Q: What is the target?

A: It is glucose-1-phosphate thymidylyltransferase from Kryptobacter tengchongensis, possibly just one domain of the enzyme.

Q: Here are the sequences.

Target: MFVGLTMGDHSKSGINLMFNTGTVVGVSCNIYGAGLPPKFIPSFSWGGAEDGFVTYRIDKAIEVAKRVMARRKVQFTEVDEKLFRKVFELTQEERERNGVKD

Starting binder, an 88-residue minibinder: GPSEEERYFIAAYDLARLFFRIAREEGIDPREALESAARFMGGDSPREFARRLVELARRRAAELRSFFESPEERARFHRFLIAIAENQ

Where is the site?

A: The binder's first two helices lie against a largely hydrophobic target surface that includes V27, M69, L83, F84 and V87, with charged D80 and K86 alongside. All structures and binding outcomes here are predictions, with no measured affinities behind them.

Q: The first round is S36T, in the binder's second helix, where serine hydrogen-bonds to target D80. Is that likely to hurt the interaction?

A: Yes, predicted binding is weaker, and the binder has no reliable modelled placement, so new contacts cannot be read. Threonine keeps the hydroxyl, but its branched side chain may fit this helical position less well.

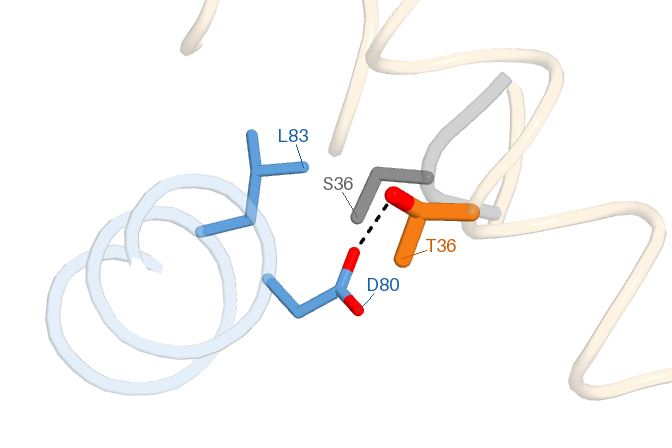
S36T near target D80 and L83, with the old side chain gray, the new one orange and target residues blue. Each close-up shows one of several predicted models, with close polar atoms joined by dashes; the discussion ignores those that don't recur across predictions.

Q: A11, in the binder's first helix, rests against target M7. What would you expect from A11Q?

A: Expect stronger binding, so A11Q enters the baseline. The binder repositions, Q11 grazes target G26 and V27, and binder F19 gains target F84. Glutamine's own contacts are light, so the benefit may come from the new seating.

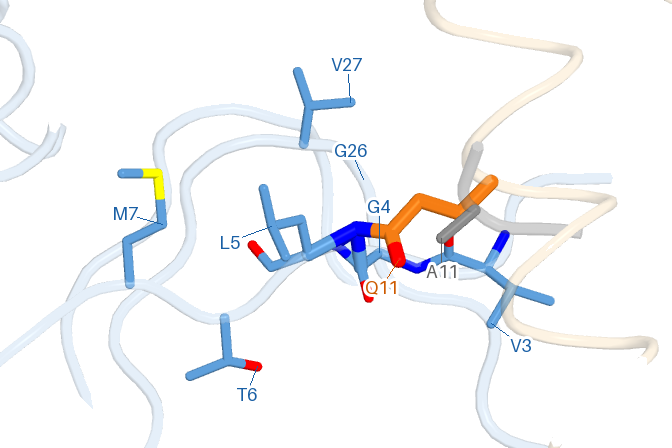
A11Q with target V3 through M7, G26 and V27.

Q: Binder F19 touches target L83, F84 and V87, while binder F40 touches target L5, A65, M69 and F84. Would dropping F19H+F40M mean missing a better binder?

A: Yes, it is predicted to bind better, and both edits carry forward. The binder moves, and H19 keeps only target L83. M40 nestles among target V3, M69, F76, D80 and F84, forming a backbone-to-backbone hydrogen bond with V3. Binder Y8 gains target F2, binder L15 gains target V87, and binder Q11 hydrogen-bonds to the target's V25 backbone. Flexible methionine may suit the pocket better than a rigid ring, but neither edit can be credited alone.

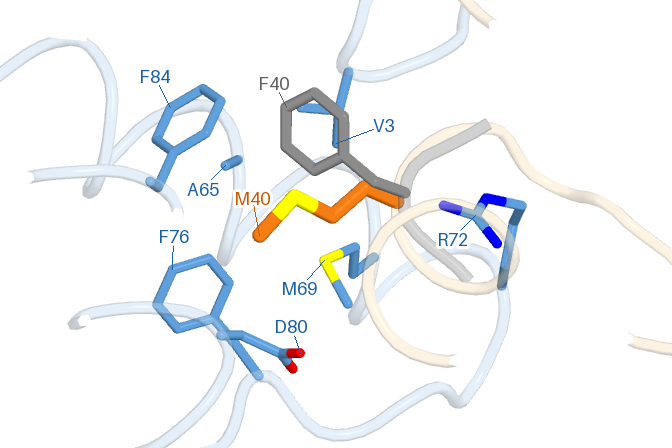
F40M among target V3, M69, F76, D80 and F84.

Q: In the binder's first helix, Y8 meets target F2, and L15 meets target V27 and V87. How would you describe the impact of Y8Q+L15V?

A: Strongly negative in the prediction, so the baseline stays. Q8 still meets target F2, while V15 keeps target V27 but loses V87. Both edits remove hydrophobic surface, and valine is less at home in a helix than leucine. Either edit could be responsible.

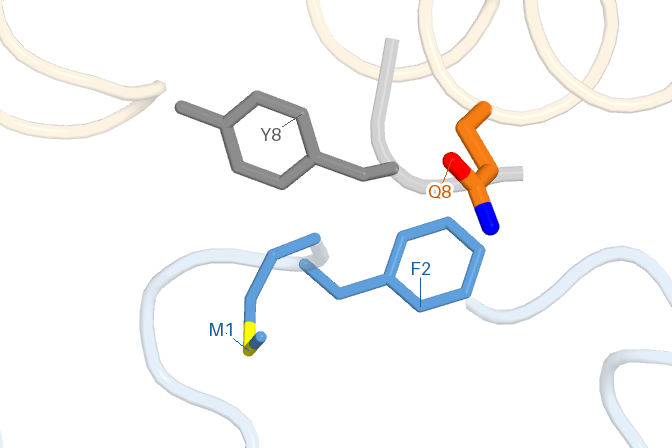
Y8Q beside target M1 and F2.

Q: Binder L15 spans target V27 and V87, and binder M40 sits in the pocket by target M69, F76 and F84. Is L15I+M40F likely to hurt?

A: Yes, predicted binding is far weaker. I15 retains both valines, but the binder shifts and F40 touches only target V27 and F84, without the backbone bond to V3. Poorer pocket filling is a plausible cause, though isoleucine's branching near the backbone could also matter.

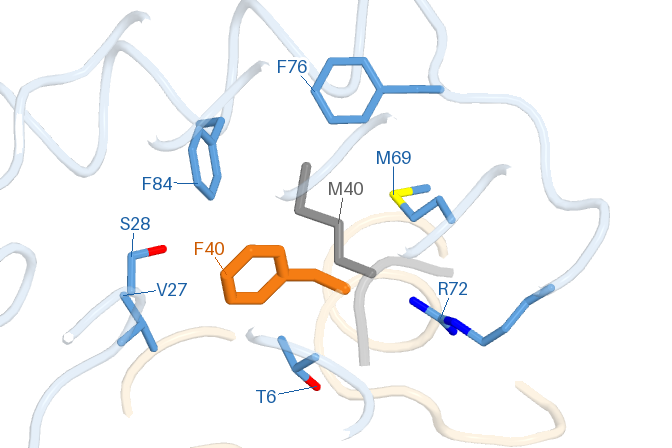
M40F with target V27, M69, F76 and F84.

Q: Binder I28, in the loop after the first helix, leans on target K82, and L15 still has its two valines. What would you expect from L15V+I28V?

A: Expect much weaker binding. No dependable arrangement of the complex emerges, so contacts cannot explain it. Every pair that replaces L15 has fared badly, suggesting leucine matters there, although the partner edits leave that uncertain.

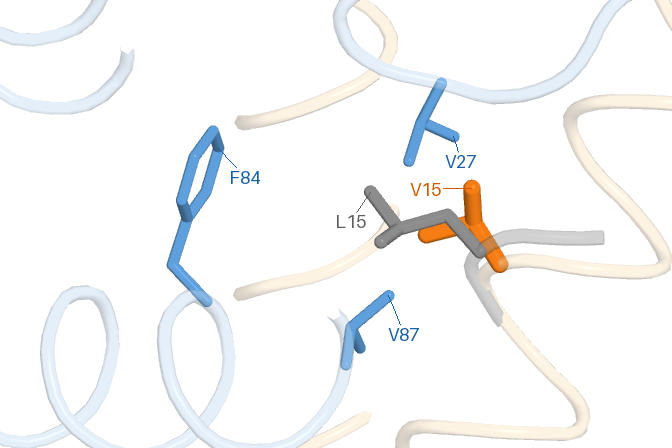
L15V with target V27, F84 and V87.

Q: Binder M40 occupies its pocket, and neighboring M41 skims target F2 and G4. Would skipping M40K+M41V mean missing a better binder?

A: No, predicted binding declines. K40 forms a salt bridge and a hydrogen bond with target D80 and still touches F84, but loses V3, M69 and F76. V41 brushes target F2 and R72. Binder Y8, L15 and A33 lose target F2, V87 and L83, respectively. A charge pair probably cannot repay the lost hydrophobic contact, though M41V may contribute.

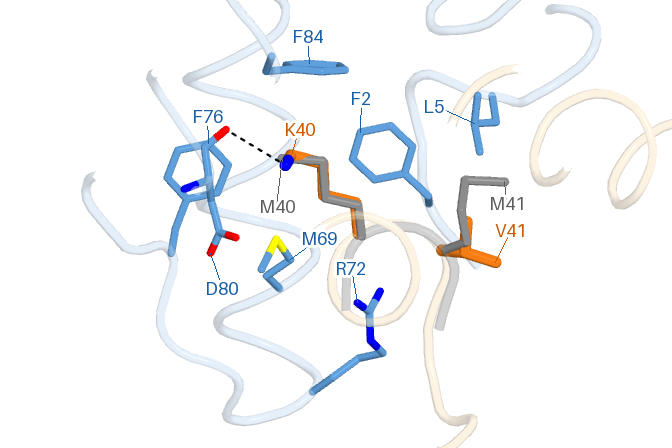
M40K+M41V with target F2, M69, R72, F76, D80 and F84.

Q: I22, in the binder's first helix, contacts target L83, K86, V87 and L90. What is the impact of I22A?

A: Positive, by the prediction, and I22A joins the baseline. A22 keeps only target K86, but the binder resettles, with its D14 reaching target V27, its L18 reaching T91 and its E25 reaching K86. Binder Q11 loses its hydrogen bonds to the target's V25 and G26 backbone, and binder L15 loses target V87. A smaller side chain may let the helix lie more favorably overall, despite those losses.

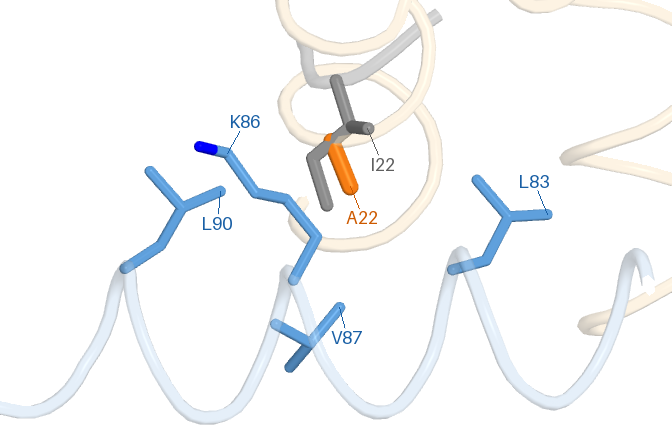
I22A facing target L83, K86, V87 and L90.

Q: Binder R21 lies against target L90, and binder S36 hydrogen-bonds to target D80. Is R21W+S36T likely to hurt?

A: Yes, the predicted loss is large. W21 still meets target L90, and T36 keeps the hydrogen bond while pressing against target D80 and L83. As the binder shifts, its E4, R7 and E26 gain target F19, M18 and K82, respectively, and its D14 loses target V27. Since S36T also does worse alone, its extra methyl may be unwelcome here. Tryptophan's share is unknown.

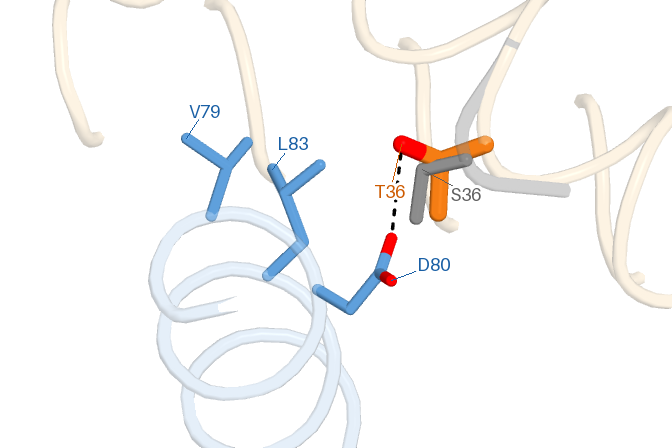
S36T beside target V79, D80 and L83.

Q: Binder Y8 now has no consistent contact with the target. What would you expect from Y8F?

A: Expect roughly unchanged binding, so the baseline stands. The binder moves, but F8 finds no lasting partner either. The lost hydroxyl apparently does little at the interface.

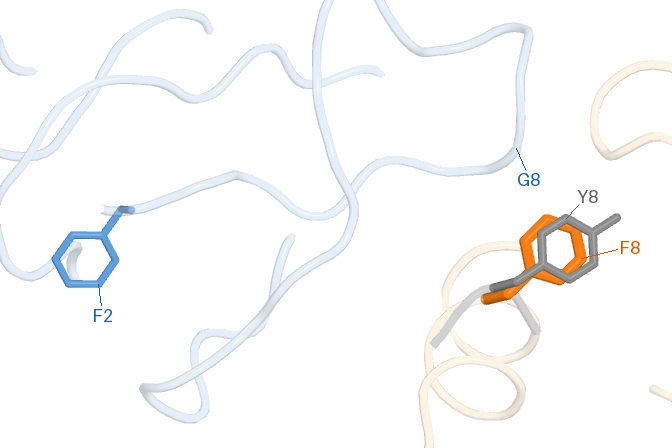
Y8F near target F2 and G8.

Q: D14, in the binder's first helix, touches target V27. Would leaving out D14E mean missing a better binder?

A: No, it is predicted to bind about the same. E14 keeps target V27, and binder Q11 regains its hydrogen bond to the target's V25 backbone. The longer acid also sits near target E94, where repulsion may offset any gain.

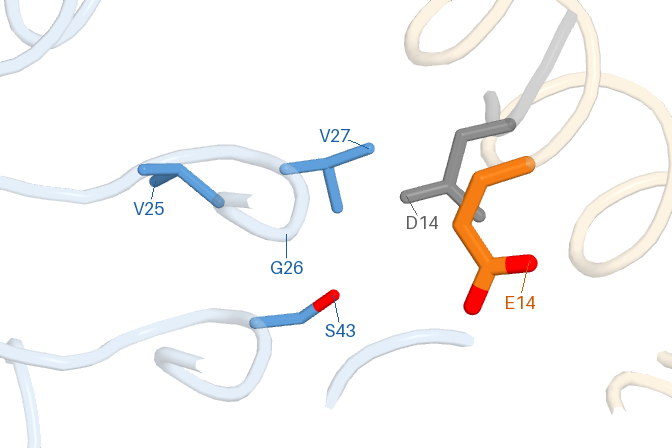
D14E with target V25, G26, V27 and S43.

Q: Binder L18 rests on V87 and T91 of a target helix. How would you describe the impact of L18W?

A: Negligible, as modelled. W18 keeps both and adds target L90, while binder Q11 picks up target M7. There seems to be room for a large ring, but covering more surface brings no clear benefit.

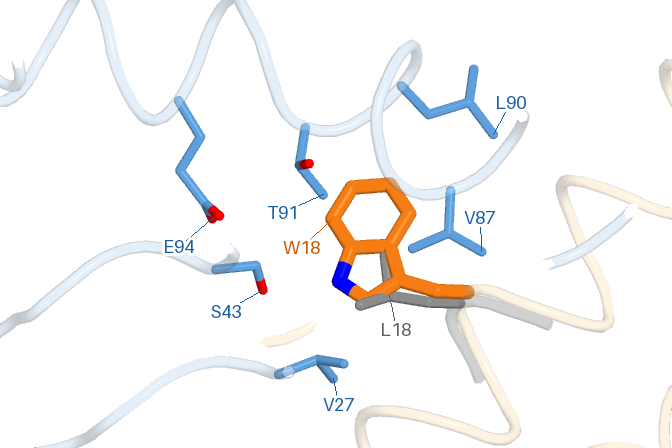
L18W with target V87, L90, T91 and E94.

Q: Back at binder D14, against target V27, is D14N likely to hurt?

A: No, the predicted interaction stays about the same. N14 still touches target V27. With aspartate, glutamate and asparagine faring alike, this contact probably does not depend on charge.

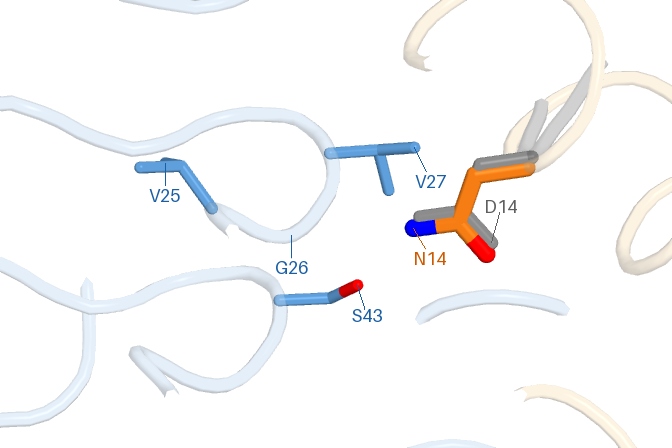
D14N with target V25, G26, V27 and S43.

Q: I10, in the binder's first helix, makes no regular contact with the target. What would you expect from I10L?

A: Expect little change in binding. L10 also stays clear of the target, which probably explains why reshaping this side chain matters so little.

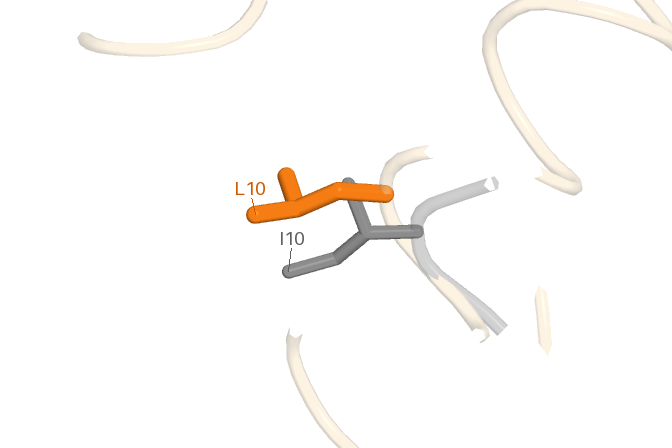
I10L, with no target residue close enough to be drawn.

Q: Binder M41 now only brushes target F2 and R72. Would dropping M41A mean missing a better binder?

A: No, predicted binding is about level. A41 has no persistent target contact, while binder R7 and Q11 hydrogen-bond to the target backbone at F19 and V25, respectively. Methionine's light touch seems dispensable.

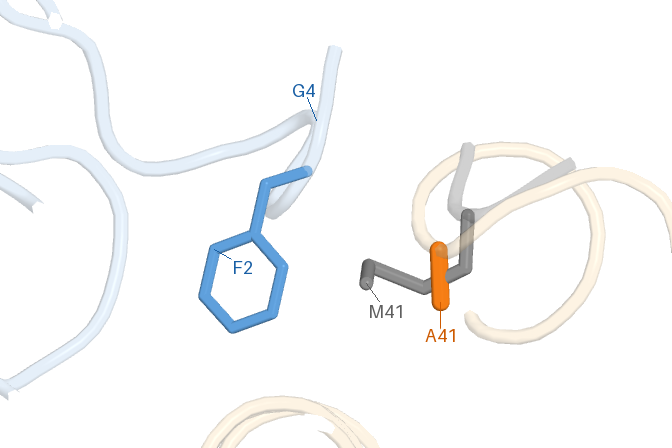
M41A near target F2 and G4.

Q: From that same M41, at the edge of target F2 and R72, what is the impact of M41Y?

A: Negative in the prediction, so it is not kept. Y41 only grazes target V3 and V27, the binder shifts, and its D14 loses target V27. As alanine is tolerated, the likely trouble is a bulky ring nudging the binder out of place.

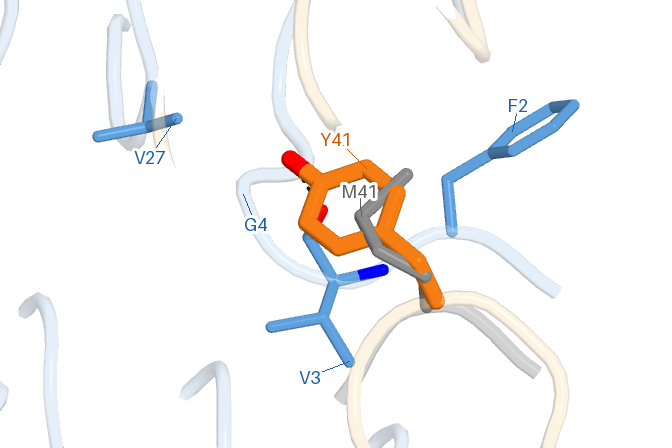
M41Y with target F2, V3, G4 and V27.

Q: Which design is best overall?

A: The one carrying A11Q+F19H+I22A+F40M. It is predicted to bind far better than the start, and its interface is modelled with confidence.

Final binder: GPSEEERYFIQAYDLARLHFRAAREEGIDPREALESAARMMGGDSPREFARRLVELARRRAAELRSFFESPEERARFHRFLIAIAENQ

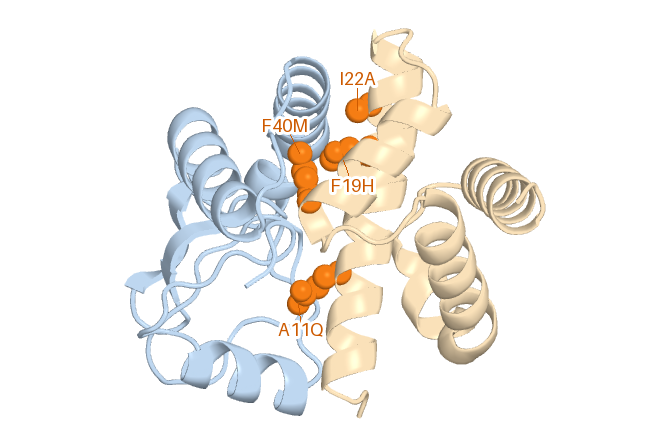
The whole final complex, with the target pale blue, the binder pale orange and side chains that differ from the start as orange spheres.

Q: What does this target want from a binder?

A: In the binder's second helix, the predictions favor a flexible hydrophobe, methionine, at position 40 among target V3, M69, F76 and F84. They favor serine at 36 for a hydrogen bond to target D80, which binder R39 also engages through a salt bridge.

In the first helix, they favor leucine at 15 against target V27, a hydrophobe at 18 over target V87 and T91, and small alanine at 22. Glutamine at 11 helps, though it has no steady contact in the final model. Binder E25 and E26 supply acidic partners for target K86, while binder H19, I28 and A33 cover target L83. Binder positions 8, 10 and 14 tolerate conservative edits.

The predictions argue against threonine at 36 and tyrosine at 41. They also disfavor valine or isoleucine at 15 and lysine or phenylalanine at 40, although that evidence comes only from paired edits. Throughout, they favor side chains that let the helices settle well, which are not always those making the most contact.